Designing a nanobody against GrpE

The target is GrpE, the bacterial nucleotide exchange factor for the chaperone DnaK. The site consists mainly of strands and loops in its C-terminal region.

Target sequence: MSKKHMKGNGGEVPENSEMSGSEELVAVEPGEPDYRELLARKEEELKQSQDRLLRMAAELDNTRKRLEREKSEGIAYANEGLMKDLLPVLDNLERALEHSENEADCGSLVEGVRMTLKGFLDSLARFGCTPFESVGNAFDPNFHEAVMQEEVADYPERTVIREFQKGYTLKERLLRPAMVVVSKAAGDT

Starting nanobody: QVQLVESGGGLVQAGGSLRLSCAASGRASGIYVYGWFRQAPGKERESVAAILWDTGFAHYADSVKGRFTISRDNSKNTVYLQMNSLKPEDTAVYYCAALVRPPGGGFGGEWYWGQGTQVTVSS

The predicted pose of the binder on its target:
């Protein structure tokens, strides 16, 4: 399929003129296209496209640098909110120690420690750090670390029967496995 | 590498007492659980007692609870098993074991075992 040459009429040629919307192009001279002008136009279009690519690359690089800085600052201060939430827990523990030095009321001290523990756990939970229950569940090596096995008649085989150390998750990640005692089959005698 | 050496085994009359010791050497700084295990002839190895190194919290098998006591000496990297009121069924090779965290922390520690010490309780 042959391509028609555009025939231009005389007149002013706008700077940065573009060919738009027309199915037909008008050539500047009758009978033969001016390939030098067409080449110059294509070279200018290429230069403008290259300039756009360079500007886009610079913008992407600036965005990458900004995101790296935001990431670095996010990591450096990630714990600030948690630290602020834990400061009242420290204050309460200091008050509890001052109260115990006055030694008038052991029941009050125990309750103060209980309330402090609850506040601590609530603070951890707000940041996605929560304990998980292990005793009574089937042993799962993804969540549990078995440190002893015992023959126990009251439990199915490979069941967690005791915790040495409670396990915690941070959001969707295991932060620390529970250290546990697991049951084994009552097969030997 | 962690190396464990048990001592204190021997022959004792029923009702008697023995004290086992386990000294850890090498890179013991990663140990967070010590345990005592035993294996009688023809039986599977079974756990006897374990202790968390940091807190001293201990757990005992029901068969030895009230008779055996696990303890630690942090300054010597040594764990002990005091065995009282010994019975013929306590006759076994006793192994010290240590659970060691991987280098750089994380989960899935590995157990290291001693060579074992024979305890024989005669009736």
């Amino acid at each position: 399929m042959s391509k028609k040459h555009m025939k231009g009429n005389g007149g002013e040629v706008p700077e940065n003129s573009e060919m738009s919307g027309s199915e037909e192009l008008v050539a500047v001279e009758p009978g033969e296209p001016d390939y030098r002008e067409l080449l110059a136009r294509k070279e200018e279009e290429l230069k403008q496209s290259q300039d756009r690519l360079l500007r886009m690359a610079a913008e992407l690089d600036n965005t990458r640098k900004r995101l790296e800085r935001e990431k670095s600052e996010g990591i450096a201060y990630a714990n600030e909110g948690l630290m602020k939430d834990l400061l009242p827990v420290l204050d309460n523990l200091e008050r509890a120690l001052e109260h115990s030095e006055n030694e008038a009321d052991c029941g009050s001290l125990v309750e103060g420690v209980r309330m402090t523990l609850k506040g601590f756990l609530d603070s951890l939970a707000r940041f996605g750090c929560t304990p998980f229950e292990s005793v009574g569940n089937a042993f799962d090596p993804n969540f549990h670390e078995a440190v002893m096995q015992e023959e126990v008649a009251d439990y199915p085989e490979r069941t967690v029967i005791r915790e040495f150390q409670k396990g915690y998750t941070l959001k969707e990640r295991l932060l620390r496995p529970a250290m546990v005692v697991v049951s084994k089959a009552a097969g030997d005698t | 590498q962690v190396q464990l050496v048990e001592s204190g085994g021997g022959l004792v009359q029923a009702g008697g007492s023995l004290r086992l010791s386990c000294a850890a050497s090498g890179r013991a700084s990663g140990i967070y659980v010590y345990g005592w295990f035993r294996q009688a002839p023809g039986k599977e190895r079974e756990s006897v007692a374990a202790i968390l190194w940091d807190t001293g919290f201990a757990h005992y098998a029901d068969s030895v609870k009230g008779r055996f006591t696990i303890s630690r000496d942090n300054s010597k990297n040594t764990v002990y098993l005091q065995m009282n009121s010994l019975k013929p069924e306590d006759t076994a090779v006793y192994y010290c074991a240590a659970l060691v965290r991987p280098p750089g922390g994380g989960f899935g520690g590995e157990w290291y075992w001693g060579q074992g010490t024979q305890v024989t309780v005669s009736s």

Residues are numbered sequentially along each chain, without an antibody numbering scheme. All structures and binding effects here are model predictions, and experiments might show otherwise. Each candidate mutates the working design, the best nanobody so far, and is compared with it.

1. True or false: Gly108Trp would outperform the starting design in binding GrpE. Prediction: true, by a wide margin. Gly108, in CDR3, only grazes the target's Glu145. Tryptophan spreads across the target stretch from Asn142 to Glu145 and reaches Leu174 and Pro177. Its broad ring probably covers surface that glycine leaves bare. This becomes the working design.

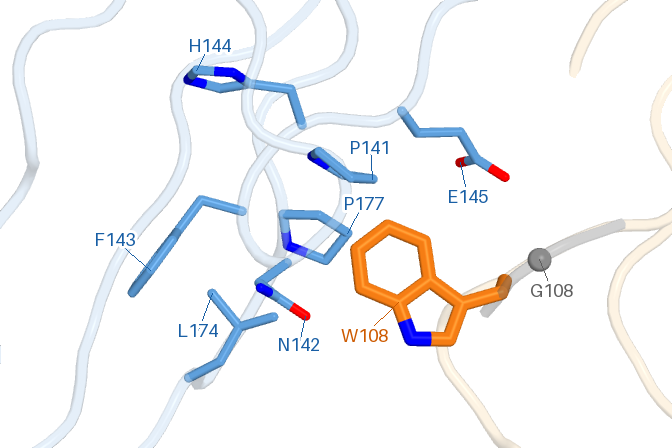
Gly108Trp near the target's Asn142, His144, Glu145 and Pro177, with the old side chain gray, the new one orange and target residues blue. Dashes in these pictures mark polar contacts in a single prediction; the text follows the consensus of the predictions, so the two can differ.

2. Would Phe107Tyr be preferred over the working design? Prediction: no, the two bind about equally. This CDR3 ring trades the target's Leu174 and Leu175 for Arg176, staying against Pro177. The added hydroxyl shows no hydrogen bond, and the exchange seems even. The working design keeps Phe107.

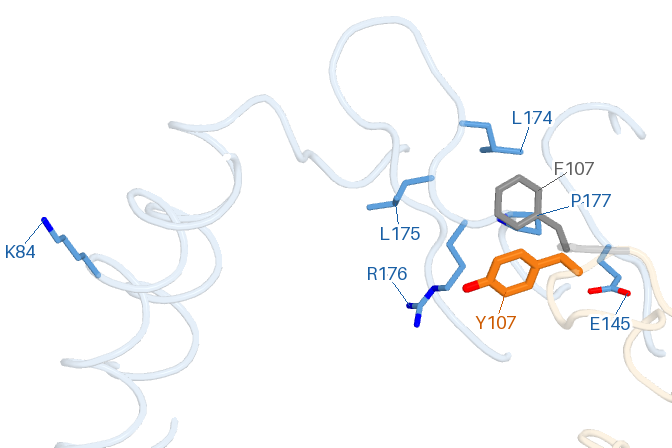
Phe107Tyr near the target's Leu174, Leu175, Arg176 and Pro177.

3. Would His59Asp tighten or loosen the grip on GrpE? Prediction: tighten it. In CDR2, histidine hydrogen-bonds to the target's Glu150 and Arg162. Aspartate gives up Glu150, along with contacts to Met148 and Val181, but forms a salt bridge with Arg162. The binder's Tyr60 backbone now bonds to that arginine too. Charge pairing apparently outweighs the lost contacts, and Asp59 is carried forward.

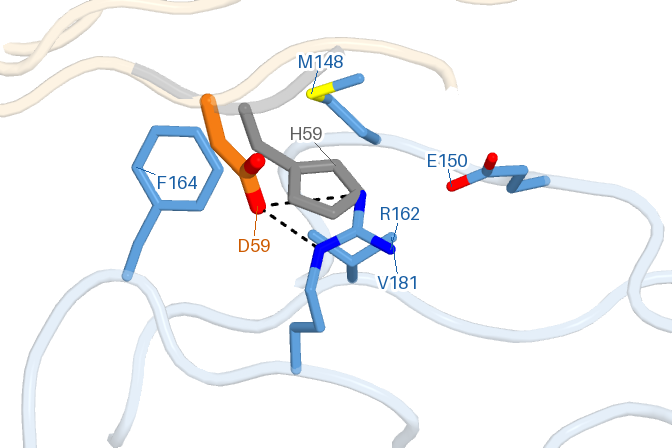
His59Asp near the target's Glu150, Arg162 and Phe164.

4. Should we expect Tyr32Lys/Phe57Met/Asp59Leu to leave binding intact, or change it? Prediction: change it, for the worse. In CDR1, Lys32 replaces tyrosine's hydrogen bond to the target's Glu145 with a salt bridge. In CDR2, Met57 keeps phenylalanine's contact with the target's Phe164, while Leu59 touches Met148 and Phe164 but cannot pair with Arg162. Losing that pair is a plausible cause, though the three effects cannot be separated. None is kept.

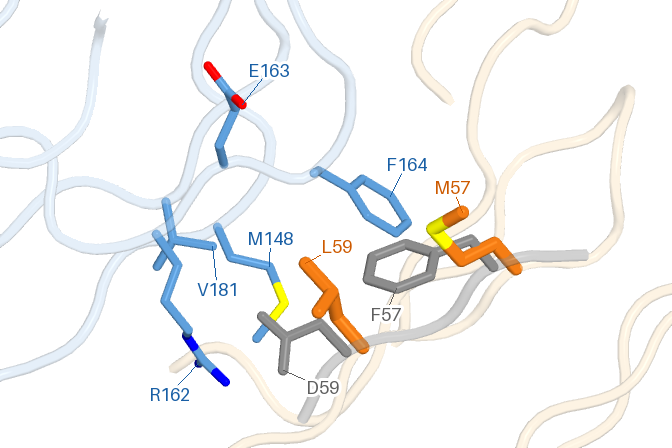
Asp59Leu and Phe57Met near the target's Met148, Arg162 and Phe164.

5. Does binding get worse or better with Leu99Lys? Prediction: most likely neither. Leu99, in CDR3, rests against the target's Glu145, and lysine adds a salt bridge to it. However, the binder's Gly109 loses its backbone hydrogen bond to the same glutamate, so the changes may cancel. Leu99 stays.

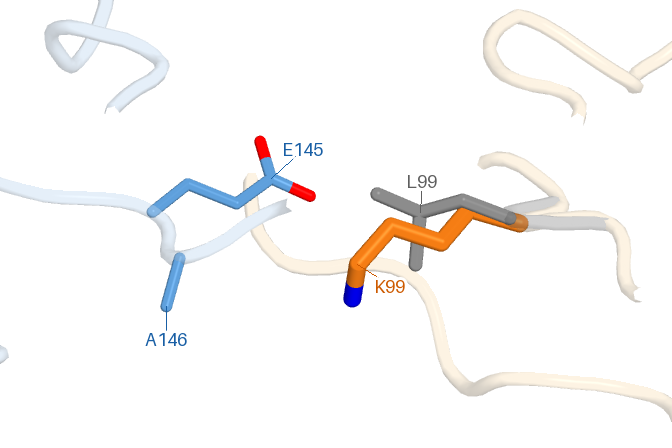
Leu99Lys near the target's Glu145 and Ala146.

6. True or false: Gly109Tyr would outperform the working design. Prediction: false, it falls far short. This CDR3 glycine bonds to the target's Glu145 through its backbone. Tyrosine lies against the target's Glu145, Pro177 and Met179, but that bond disappears, as do the binder's Tyr32 contacts with Glu145. The ring probably crowds an already occupied spot. Gly109 stays.

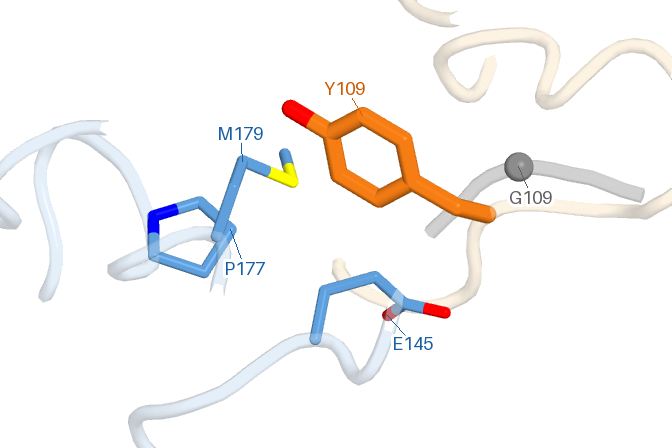
Gly109Tyr near the target's Glu145, Pro177 and Met179.

7. Would Tyr32Met/Ala50Ser/Leu99Val be preferred over the working design? Prediction: no, the working design binds far better. Before mutation, Tyr32 and Leu99 meet the target's Glu145, and Ala50 in CDR2 sits against its Met148 and Phe164. Methionine lacks tyrosine's hydroxyl, serine adds polarity at a hydrophobic spot, and valine has a shorter reach. The candidate cannot be placed reliably on GrpE, so its contacts and the cause remain unknown. It is dropped.

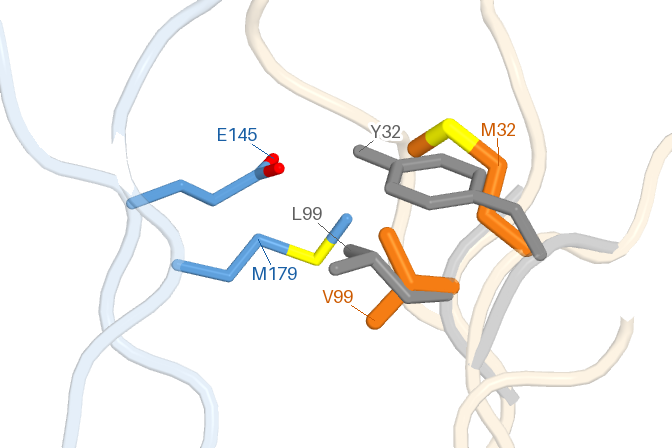
Tyr32Met and Leu99Val, laid onto the earlier design's pose, near the target's Glu145 and Met179.

8. Would Trp53Val/Phe57Ala/Phe107Tyr tighten or loosen the grip? Prediction: tighten it. Position 53, in CDR2, has no lasting target contact either way. Shrinking position 57 trades the target's Phe164 for Arg95 on a helix, and the binder's Thr55 backbone also bonds to Arg95. Tyr107 again lies against the target's Arg176 and Pro177. Since Phe107Tyr alone was neutral, a better-seated CDR2 is a reasonable guess, but no single mutation can be credited. All three enter the working design.

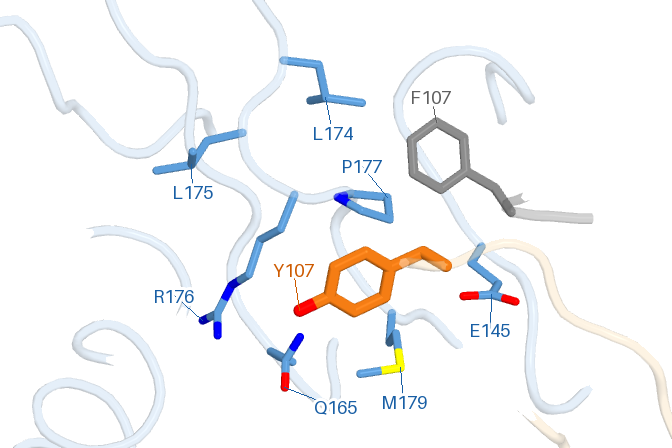
Phe107Tyr near the target's Leu175, Arg176 and Pro177.

9. Should we expect Tyr32Arg to leave binding intact, or change it? Prediction: change it, for the worse. Tyrosine touches the target's Met179 and hydrogen-bonds to Glu145. Despite its positive charge, arginine leaves that glutamate and bonds to the target's Gln165, keeping only Met179 of the old partners. Tyrosine's rigid ring may position its polar tip better. Tyr32 stays.

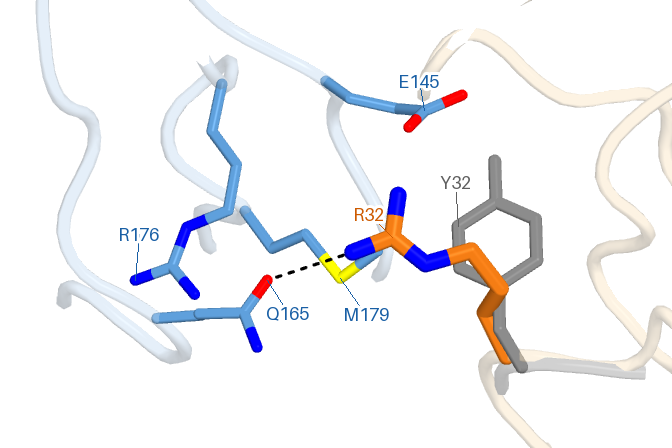
Tyr32Arg near the target's Glu145, Gln165 and Met179.

10. Does binding get worse or better with Val33Leu? Prediction: worse, most likely. This CDR1 valine rests on the target's Val147. Leucine keeps that contact and reaches the target's Phe164, but the binder's Thr55 loses its bond to Arg95. The extra bulk may nudge CDR2 out of place. Val33 stays.

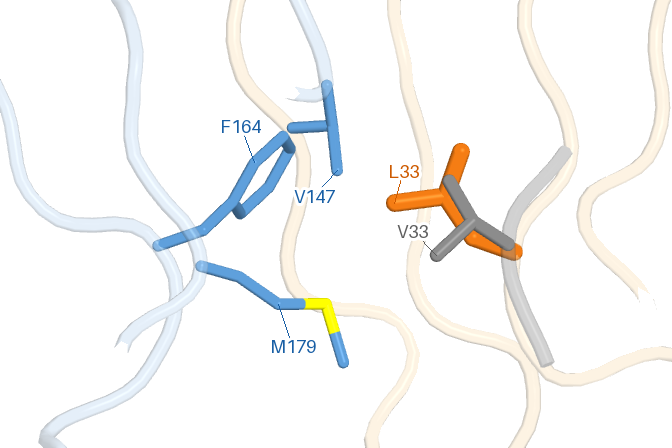
Val33Leu near the target's Val147, Phe164 and Met179.

11. True or false: Gly56Pro/Leu99Tyr/Trp111Phe would outperform the working design. Prediction: false, it does much worse. Proline in CDR2 loses glycine's slight touch on the target's Arg95. In CDR3, Phe111 keeps tryptophan's contact with the target's Val147, while Tyr99 presses on Val147 and hydrogen-bonds to Glu145, both only brushed by leucine. The binder's Tyr32 and Val33 lose those same partners. Competition for space or a stiffened CDR2 could be responsible, and none of the three is kept.

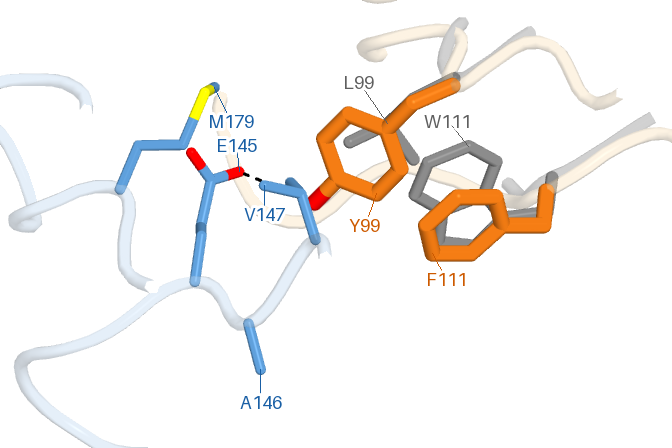
Leu99Tyr and Trp111Phe near the target's Glu145 and Val147.

12. Would Ala58Met be preferred over the working design? Prediction: no, neither binds better. Both residues at this CDR2 position only skim the target's Phe164, so the longer side chain seems to find nothing to hold. The binder's Thr55 loses its bond to the target's Arg95 without evident cost, a caution against explaining other outcomes by that bond alone. Ala58 stays.

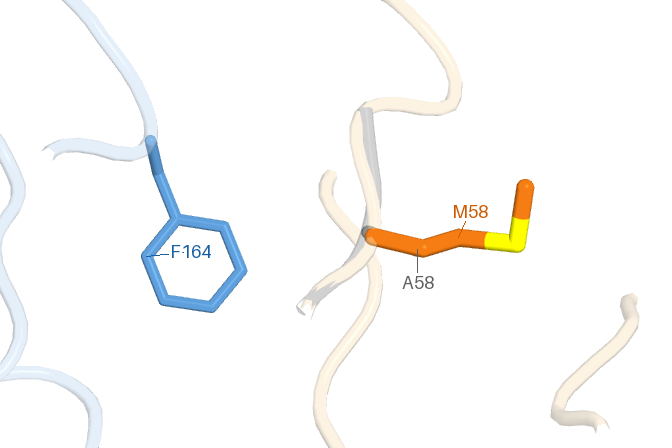
Ala58Met near the target's Phe164.

13. Would Leu52Tyr tighten or loosen the grip? Prediction: loosen it greatly. This CDR2 leucine fits against the target's Phe164, Gln165 and Met179. Tyrosine adds a hydrogen bond to Gln165 but leaves Phe164, and the binder's Trp108 loses its bonds to the target's His144 and Glu145. The larger ring probably shifts how the whole nanobody sits. Leu52 stays.

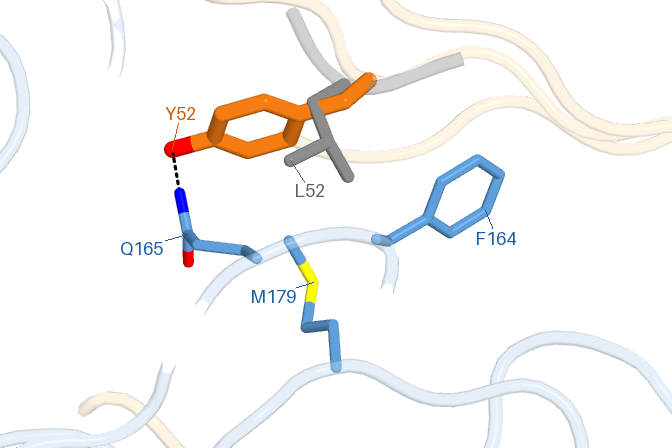
Leu52Tyr near the target's Phe164, Gln165 and Met179.

14. Should we expect Ala50Pro to leave binding intact, or change it? Prediction: change it, much for the worse. Proline keeps alanine's contacts with the target's Met148 and Phe164 and adds Val147, which the binder's Val33 loses. The contacts alone hardly explain so large a drop. Proline restricts the backbone and lacks an amide hydrogen, so it may distort the base of CDR2. Ala50 stays.

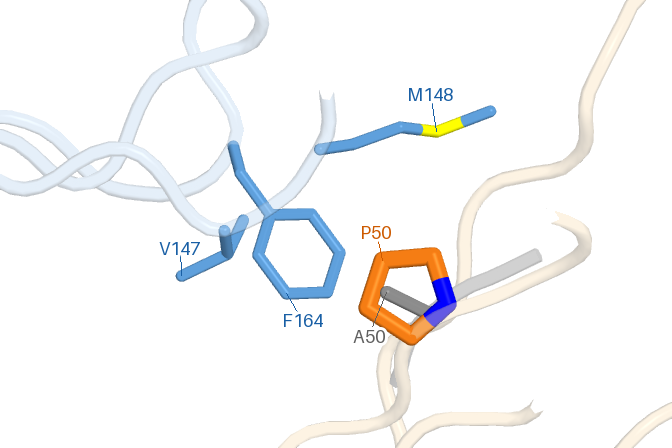
Ala50Pro near the target's Val147, Met148 and Phe164.

15. Does binding get worse or better with Tyr32His? Prediction: much worse, most likely. Histidine still touches the target's Met179 but loses Glu145, and the binder's backbone bonds to the target's Arg95 and Arg162 also vanish. The shorter ring probably cannot span Met179 and Glu145 as tyrosine does. Tyr32 stays.

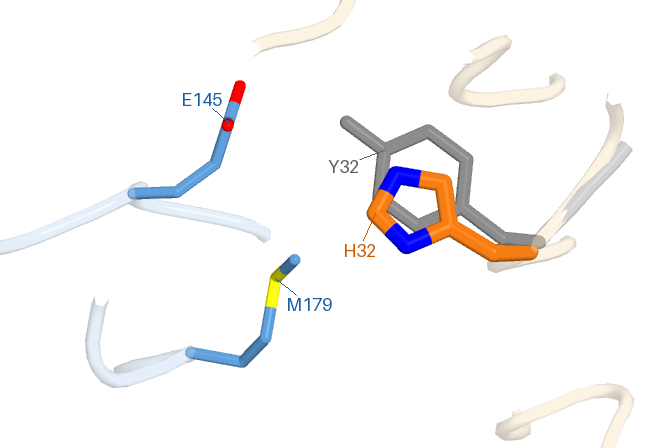
Tyr32His near the target's Glu145 and Met179.

The best design overall is candidate 8, carrying Trp53Val/Phe57Ala/His59Asp/Phe107Tyr/Gly108Trp. It is predicted to bind far better than the starting nanobody, with moderate confidence in the modelled interface.

Final sequence: QVQLVESGGGLVQAGGSLRLSCAASGRASGIYVYGWFRQAPGKERESVAAILVDTGAADYADSVKGRFTISRDNSKNTVYLQMNSLKPEDTAVYYCAALVRPPGGGYWGEWYWGQGTQVTVSS

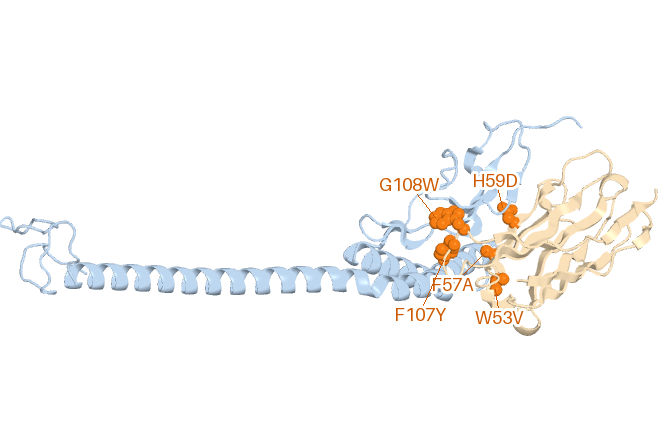
The final complex, with GrpE pale blue, the nanobody pale orange and side chains that differ from the start as orange spheres.

What does GrpE want from a binder? The predictions favor a broad aromatic at binder position 108, covering the target's Asn142, His144 and Pro177, and an acidic side chain at 59, paired with its Arg162. Around the target's Glu145, they favor tyrosine at 32 and glycine at 109. Across its hydrophobic Val147, Met148, Phe164 and Met179, they favor compact nonpolar residues: Val33, Ala50 and Leu52. Position 107 accepts phenylalanine or tyrosine, while Val53 and Ala57 are supported only as part of a combination.

The predictions argue against added bulk at 33, 52 and 109, proline at 50, and replacing Tyr32. A new contact or salt bridge is not expected to help when it displaces one that a neighboring residue already makes.